The starting design was a 64-residue helical minibinder set against a DUF72 domain-containing protein from Gammaproteobacteria.

Target sequence: MHIGCLGWGSLIWKPGELSIAGEWHADGPVVPIEFSRVADGKELATAICLSALPVPVLWARLAAQSLQQACAELHVREAIAQGRQDGIGTLLVHDDDGVDELNRWALERGFDALIWTALPPRYLNVENRVPTAAQAISYLKTLTGGDRAHAKSYIQQVPEQIATRYRTAFSERLEW

Starting binder sequence: VSEERLNEIFNDFHRHVHERFGGRAFAYLFDPDKLLAFLERYLRENFGDEYRELFSRFKRKFRR

Backbone model:
Amino acid sequence: MHIGCLGWGSLIWKPGELSIAGEWHADGPVVPIEFSRVADGKELATAICLSALPVPVLWARLAAQSLQQACAELHVREAIAQGRQDGIGTLLVHDDDGVDELNRWALERGFDALIWTALPPRYLNVENRVPTAAQAISYLKTLTGGDRAHAKSYIQQVPEQIATRYRTAFSERLEW
Amino acid sequence: VSEERLNEIFNDFHRHVHERFGGRAFAYLFDPDKLLAFLERYLRENFGDEYRELFSRFKRKFRR
């Protein structure tokens, strides 16, 4: 079974328990991504944000031989609480004419399945709350010391092709 | 309708999609046209006649 993973955040430089076969590739499908999740480590992480403009994301092949194993590895890597069913996205690839653009992309690459981190936006400790650009900048300005250095480093490590509206604002307002 | 209220309505929509469909539903909605069609249906079902103004505001917000 050929399984791919989509990436737009720290999986790219810190895959952890997710066993990557080879490298991350920059010619992935477009996905609506924004720096919209305040993570437990206090960085403002990328997340799927339905109001964001789609950007080309990255992809990698996984070493896992089953979708179940791939999801288990990503679940551990993301430290997703037991019982939470919404933190990992999956696509089983079908080869029929009625499929969407993401399925067609995956089929062309010979994938049987794709997975991705689907942890939602989070702001003020509320899941699925999307901060505005102003709120995101205000949040980052509250960070000091090691927390601020970590958050800045996170944003700087995200590949430049993840060119979001908030990222432009971070460059203009924070010089990050 | 204030920008703050608009954001709250969208956050409720985002949660609705995430809880009901999980990651698979998000893949389908990565297409902006399909997202807008789904959002219009959601607003119509939840806000009655006000939905037209809300949807118009969201269309402008997403297409900028």
């Amino acid at each position: 079974m050929h399984i791919g993973c989509l990436g737009w955040g720290s999986l790219i430089w810190k895959p952890g328990e997710l066993s990557i076969a080879g490298e991350w590739h920059a010619d992935g499908p477009v996905v609506p991504i924004e720096f919209s999740r305040v993570a437990d480590g206090k960085e403002l992480a990328t997340a799927i944000c339905l109001s964001a403009l789609p950007v080309p994301v990255l992809w990698a092949r996984l070493a896992a031989q089953s979708l179940q194993q791939a999801c288990a590895e990503l679940h551990v890597r993301e430290a997703i609480a037991q019982g939470r069913q919404d933190g990992i996205g999956t696509l089983l690839v079908h080869d029929d004419d009625g499929v969407d653009e993401l399925n067609r992309w995956a089929l062309e690459r010979g994938f049987d399945a794709l997975i991705w981190t689907a942890l939602p936006p989070r702001y003020l400790n509320v899941e699925n709350r999307v901060p505005t650009a102003a709120q995101a900048i205000s949040y980052l300005k509250t960070l000091t010391g090691g927390d601020r250095a970590h958050a800045k480093s996170y944003i700087q490590q995200v590949p430049e092709q993840i060119a979001t509206r908030y990222r432009t604002a971070f460059s203009e307002r924070l010089e990050w | 309708v204030s920008e703050e209220r608009l954001n709250e309505i969208f956050n409720d929509f985002h949660r609705h999609v995430h809880e009901r469909f999980g990651g698979r539903a998000f893949a389908y909605l990565f297409d902006p046209d399909k997202l807008l069609a789904f959002l219009e249906r959601y607003l119509r079902e939840n806000f009655g006649d006000e939905y037209r103004e809300l949807f118009s505001r969201f269309k402008r917000k997403f297409r900028r």

The binder's first helix ran along target loops, where its His14 and His18 both hydrogen-bonded to target Asn128. Its second helix laid Phe26, Ala27 and Phe30 on a hydrophobic patch that included target Val31, Ile48, Leu102 and Trp116. Side chains from three binder helices converged on target Leu50. All structures and outcomes described here came from computation, not experiment.

The first candidate carried one mutation, H18R, and its predicted binding was about unchanged. In the first helix, arginine kept histidine's hydrogen bond to target Asn128 and formed a salt bridge with target Asp86. However, it approached the like charge of target Arg84, and binder His14 lost its hydrogen bonds. Gains and costs may have cancelled, and the starting sequence remained the working design.

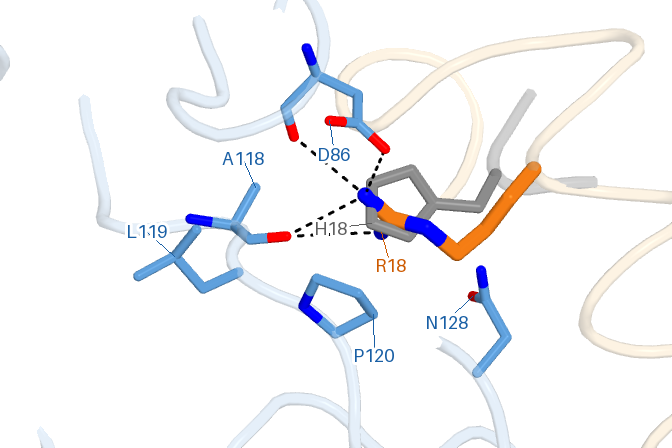
H18R near target Asp86 and Asn128, with the old side chain gray, the new one orange and target residues blue. Throughout, dashed lines are the polar contacts of just the one model drawn; the text counts only contacts that most of the models share.

The candidate combining R24N and F30R was predicted to bind more tightly than the working design. In the second helix, Arg24 had only grazed the target, whereas Asn24 hydrogen-bonded to the backbone of target Thr90. Arg30 gave up much of phenylalanine's packing for a salt bridge with target Asp100, while binder Phe26 spread onto target Val31, Pro32 and Trp116. Either mutation could have been responsible, and both were carried forward.

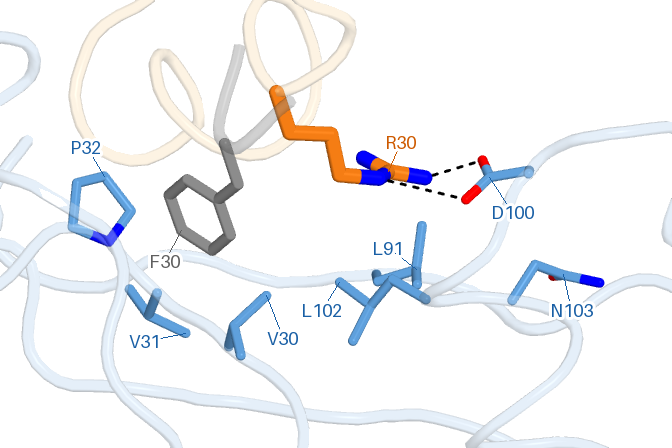
F30R beside target Pro32, Asp100 and Leu102.

Given N11S, the next candidate was expected to surpass the working design in binding. Serine lost asparagine's packing against target Arg129 but kept the hydrogen bond to the backbone of target Val130, which binder Asn7 now also reached. The smaller side chain may have let the first helix settle against this loop. The mutation was kept.

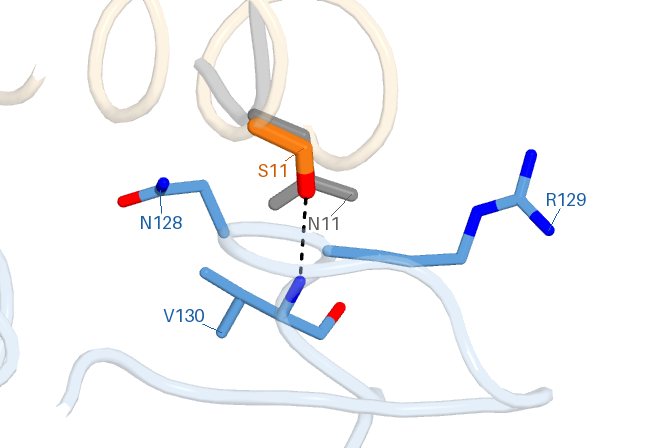
N11S beside target Asn128, Arg129 and Val130.

With N24Y, the modelled grip on the target was far looser than before. Tyrosine lay against target Leu91 but forfeited the hydrogen bond to target Thr90, and binder Ala27 left target Trp116. New contacts elsewhere did not compensate, suggesting that this target strand suited a short polar partner better than a bulky ring. Asn24 stayed.

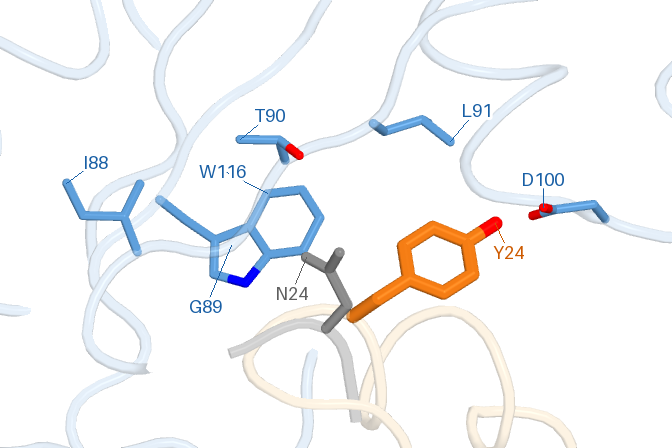
N24Y near target Thr90, Leu91 and Trp116.

Predicted affinity after V17I and H18V was reduced. In the first helix, Ile17 scarcely reached target Leu50, against which valine had packed. Val18 still touched target Asp86 and Asn128 but lost histidine's hydrogen bond to the former and its contact with target Pro120. Either loss could have mattered, and neither mutation was kept.

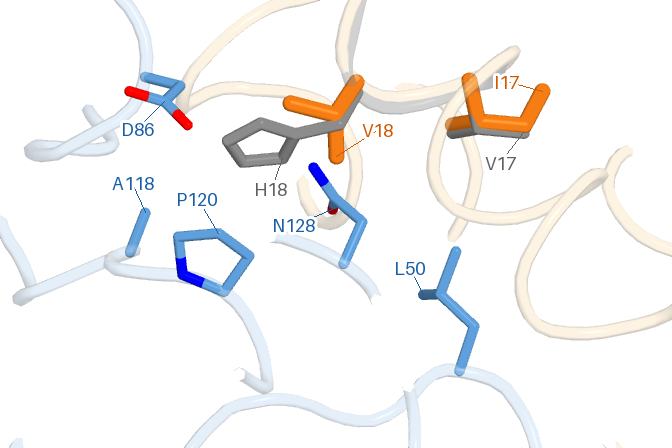
V17I and H18V near target Leu50, Asp86 and Pro120.

Three mutations, N7S, H18V and R64Q, were made together, and computed binding declined. Ser7 preserved the hydrogen bond to target Val130 but not the packing on target Thr132, and Val18 again lacked the bond to target Asp86. At the binder's tail, Gln64 exchanged contact with target Leu53 for a backbone hydrogen bond to target Arg165. The set was discarded.

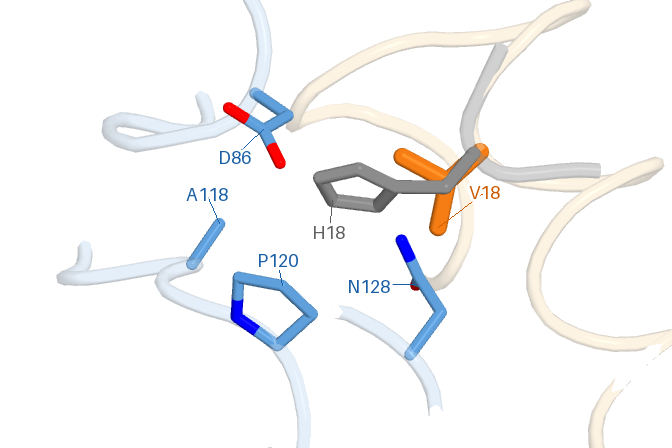
H18V beside target Asp86, Pro120 and Asn128.

A candidate bearing H14V and G23Y was predicted to bind far less tightly than the working design and was dropped. His14 had touched target Leu50, Pro121 and Asn128, while Gly23, in the loop before the second helix, had made a backbone-to-backbone hydrogen bond with target Asp86. The candidate could not be placed reliably on the target, so its contacts offered no explanation.

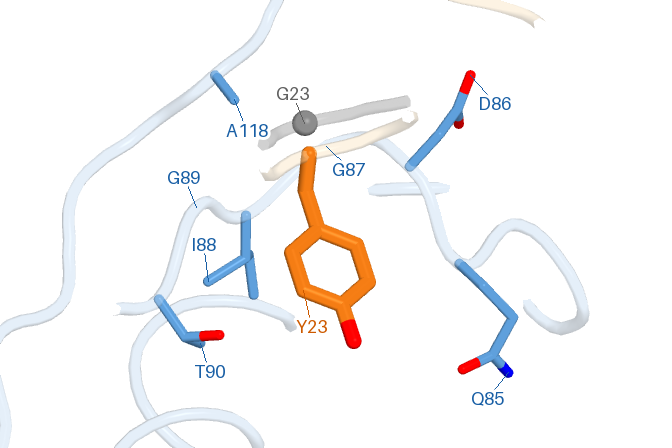
G23Y near target Asp86, Ile88 and Gly89.

Given H18V, F26L and Y42F, binding was expected to fall short of the working design's. Val18 lost the same contacts as before. Leu26 stayed on the hydrophobic patch but, unlike phenylalanine, missed target Pro32 and Leu102. Position 42, in the third helix, had no lasting target contact with either side chain, making the other two mutations likelier causes. None was retained.

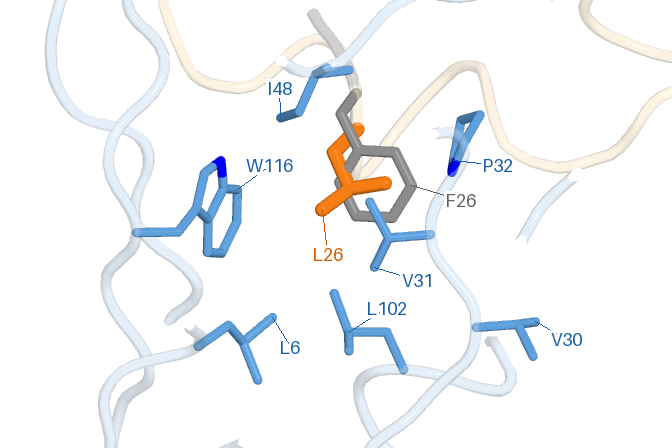
F26L among target Val31, Ile48, Leu102 and Trp116.

The modelled grip of the N7T, H18A and F26Y candidate was looser than before. Thr7 lost the hydrogen bond to target Val130, and Ala18 left target Asp86 and Pro120, only brushing target Asn128. Tyr26 retained most of the ring's packing and added a hydrogen bond to the backbone of target Val30. Losses along the first helix may have dominated, and the working design stood.

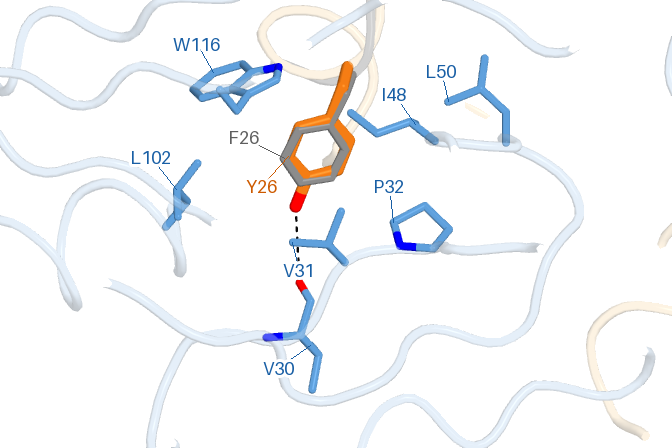
F26Y beside target Val30, Val31 and Trp116.

Predicted affinity after G23N alone was greatly reduced. Asparagine hydrogen-bonded to the backbones of target Gln85 and Ile88, but glycine's backbone bond to target Asp86 disappeared, and binder His18 left target Pro120. Glycine allows close approaches and backbone angles that other residues resist, which may have mattered more than the added contacts. Gly23 was preserved.

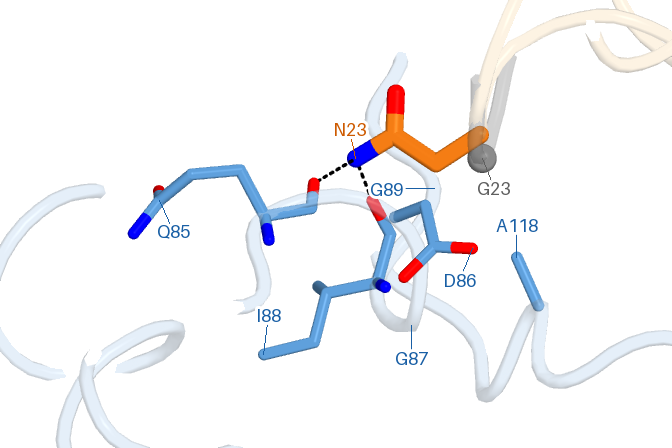
G23N beside target Gln85, Asp86 and Ile88.

The mutation L36F was made in the third helix, with essentially no change in predicted binding. Neither leucine nor phenylalanine consistently reached the target, so the larger side chain apparently had little to offer, although binder His14 gained contact with target Val130. Leu36 remained.

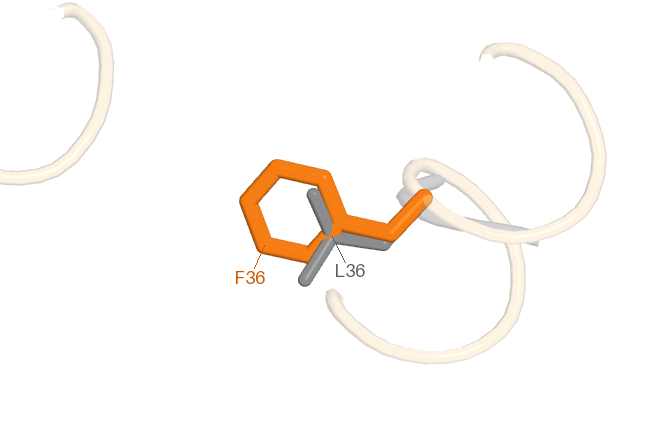
L36F, with no target residue near enough to be drawn.

Taken together, S11Q, G23H and F26M were predicted to weaken binding greatly. They altered the binder's contact points with target Val130, Asp86 and the hydrophobic patch, respectively, and no dependable bound arrangement emerged. Losing Gly23 was a plausible cause in light of G23N, but the other mutations could not be cleared. All were set aside.

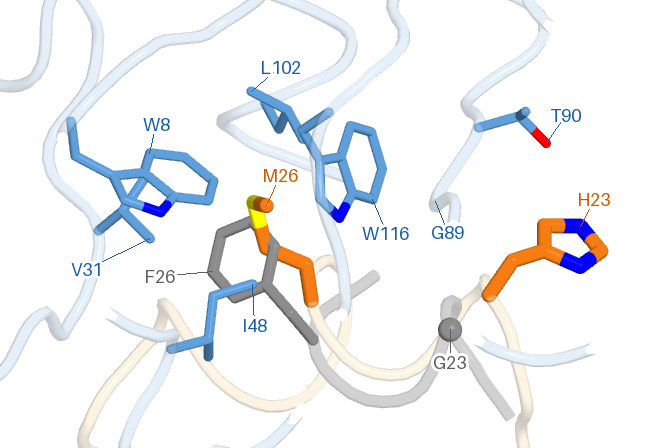
G23H and F26M near target Val31, Gly89 and Trp116.

Given N7S, H18V and G23P, the candidate was expected to fall far short of the working design, and it was not adopted. Ser7 and Val18 made only glancing contacts where asparagine and histidine had formed hydrogen bonds. Pro23 rested against target Asp86, Ile88 and Gly89 without glycine's backbone bond. Proline's rigid ring may have suited this loop poorly.

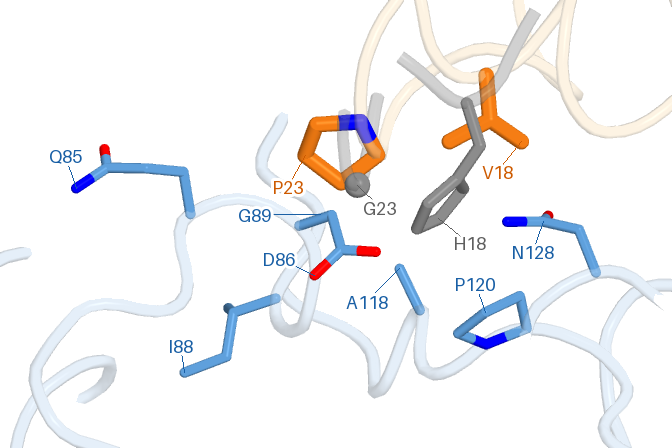
G23P and H18V near target Asp86, Ile88 and Asn128.

With H14Y, F26Y and L35S, the computed grip was far looser. Tyr14 packed broadly, trading a hydrogen bond to target Asn128 for one to the backbone of target Ile48. Tyr26 lost contact with target Leu102, and Ser35 withdrew the third helix's contact with target Leu50. A small polar residue there might also have loosened the binder's own core. The working design was unchanged.

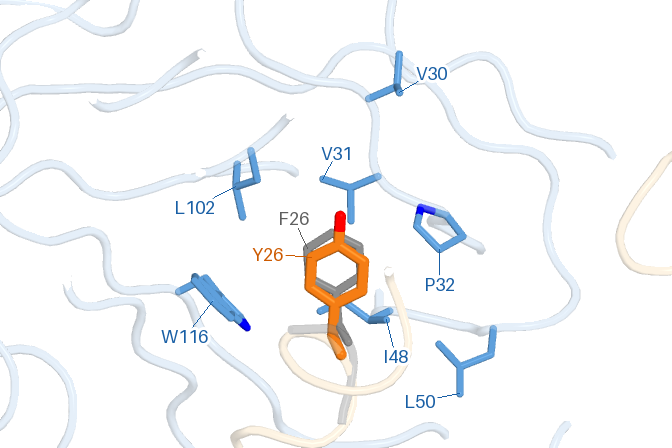
F26Y among target Val31, Pro32, Ile48 and Trp116.

Predicted affinity after H14Q, H18R and K61E was about the same. Gln14 left target Pro121 and Asn128 but hydrogen-bonded to the backbone of target Leu50. Arg18 again paired with target Asp86 near the like charge of target Arg84. In the fourth helix, Glu61 lost only a faint contact with target Arg165. These exchanges were not carried forward.

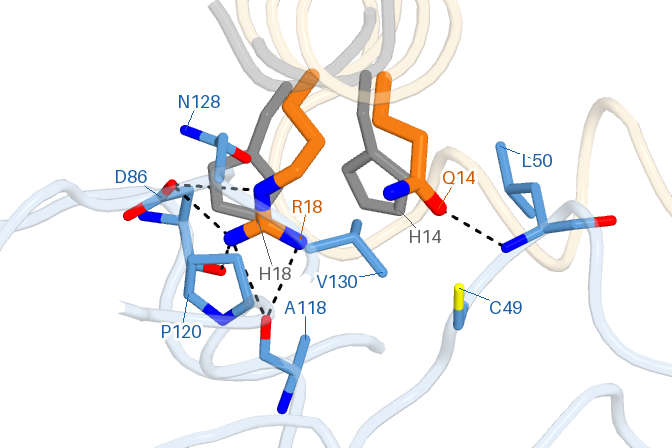
H14Q and H18R near target Leu50, Asp86 and Asn128.

The mutations H14L, F26L and A27M were introduced together, and predicted binding improved. Where Ala27 had touched only target Trp116, the long, flexible methionine also reached target Trp8, Val31, Ile48 and Leu102. The binder shifted, placing Leu26 against target Ile48, Leu50 and Pro120, while Leu14 lay against target Asn128 without histidine's hydrogen bond. Met27 may have filled space vacated by Phe26, which would explain why F26L fared differently here, though no mutation was isolated. All three entered the working design.

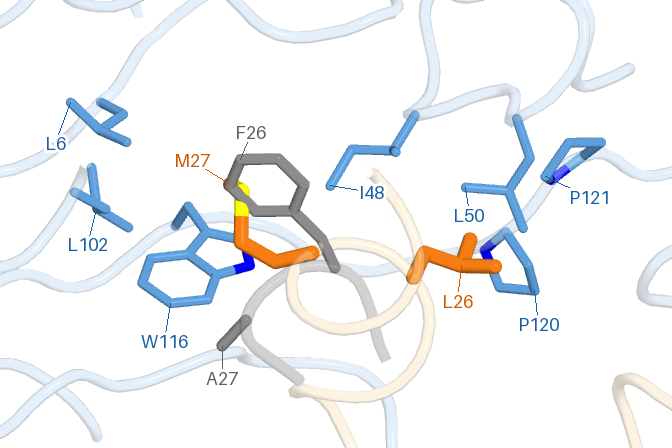
F26L and A27M among target Ile48, Leu50, Leu102 and Trp116.

The candidate with N7S, L14H and R64Q was predicted to bind less tightly than this working design. His14 recovered contacts with target Leu50 and Pro121 and its bond to target Asn128, Ser7 bonded to target Val130, and position 64 stayed free. However, binder Leu26 lost target Pro120 and binder Met27 lost target Ile48. Restoring the first helix's contacts may have compromised the second's packing, and the mutations were dropped.

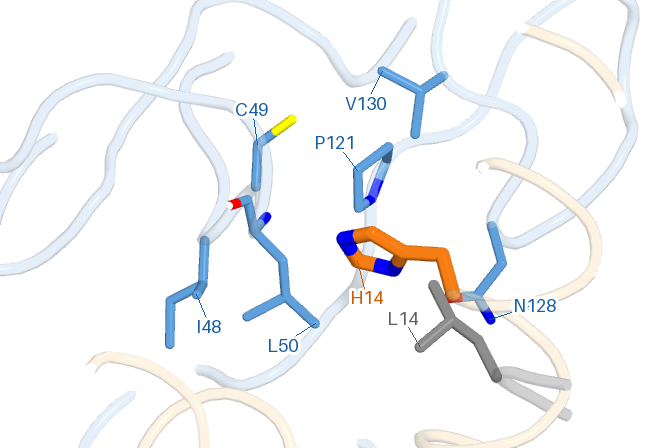
L14H beside target Leu50, Pro121 and Asn128.

Given N7S alone, binding was expected roughly to equal the working design's. Serine hydrogen-bonded to target Arg129, which asparagine had only grazed, but brought no clear benefit and was not kept. This suggested that L14H lay behind the preceding decline, since position 64 had made no lasting contact in that comparison.

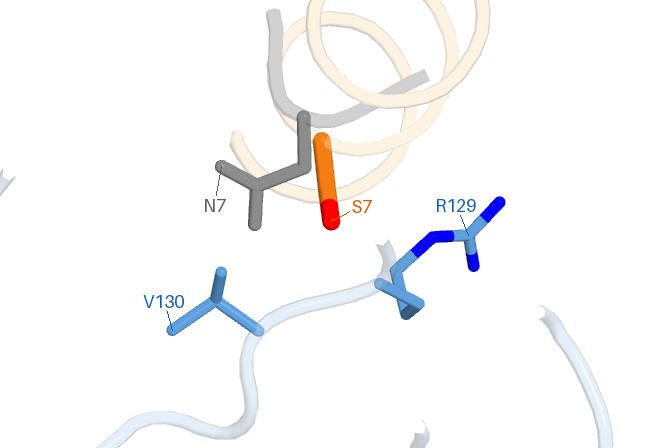
N7S beside target Arg129 and Val130.

The best design overall thus carried N11S, H14L, R24N, F26L, A27M and F30R. It was predicted to bind far better than the starting design, with a confidently modelled interface.

Final binder sequence: VSEERLNEIFSDFLRHVHERFGGNALMYLRDPDKLLAFLERYLRENFGDEYRELFSRFKRKFRR

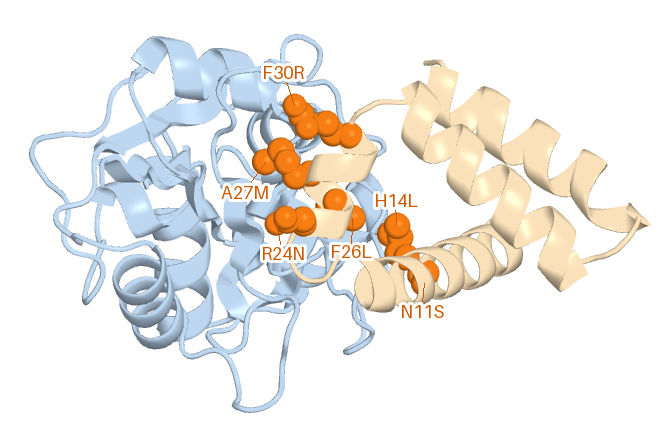
The final complex, with the target pale blue, the binder pale orange and the mutated side chains as orange spheres.

The predictions favored aliphatic side chains at the center of the interface: binder Met27 on the patch around target Trp116, in combination with binder Leu26 and Leu14. Binder Leu29, Leu35 and Phe62 supplied further hydrophobic cover for target Leu50. Around this center, the preferred design used the short polar Ser11 and Asn24 to hydrogen-bond to the target backbone. Binder Arg30 was favored together with Asn24, although it ended against target Pro32 without its earlier salt bridge.

At binder position 18, the predictions favored histidine or arginine, polar side chains long enough to reach target Asp86 and Asn128. Valine and alanine there appeared only in poorer candidates, always alongside other mutations. The clearest changes to avoid were tyrosine at position 24 and replacement of Gly23, since every candidate lacking that glycine was predicted to bind far worse, even when it gained contacts.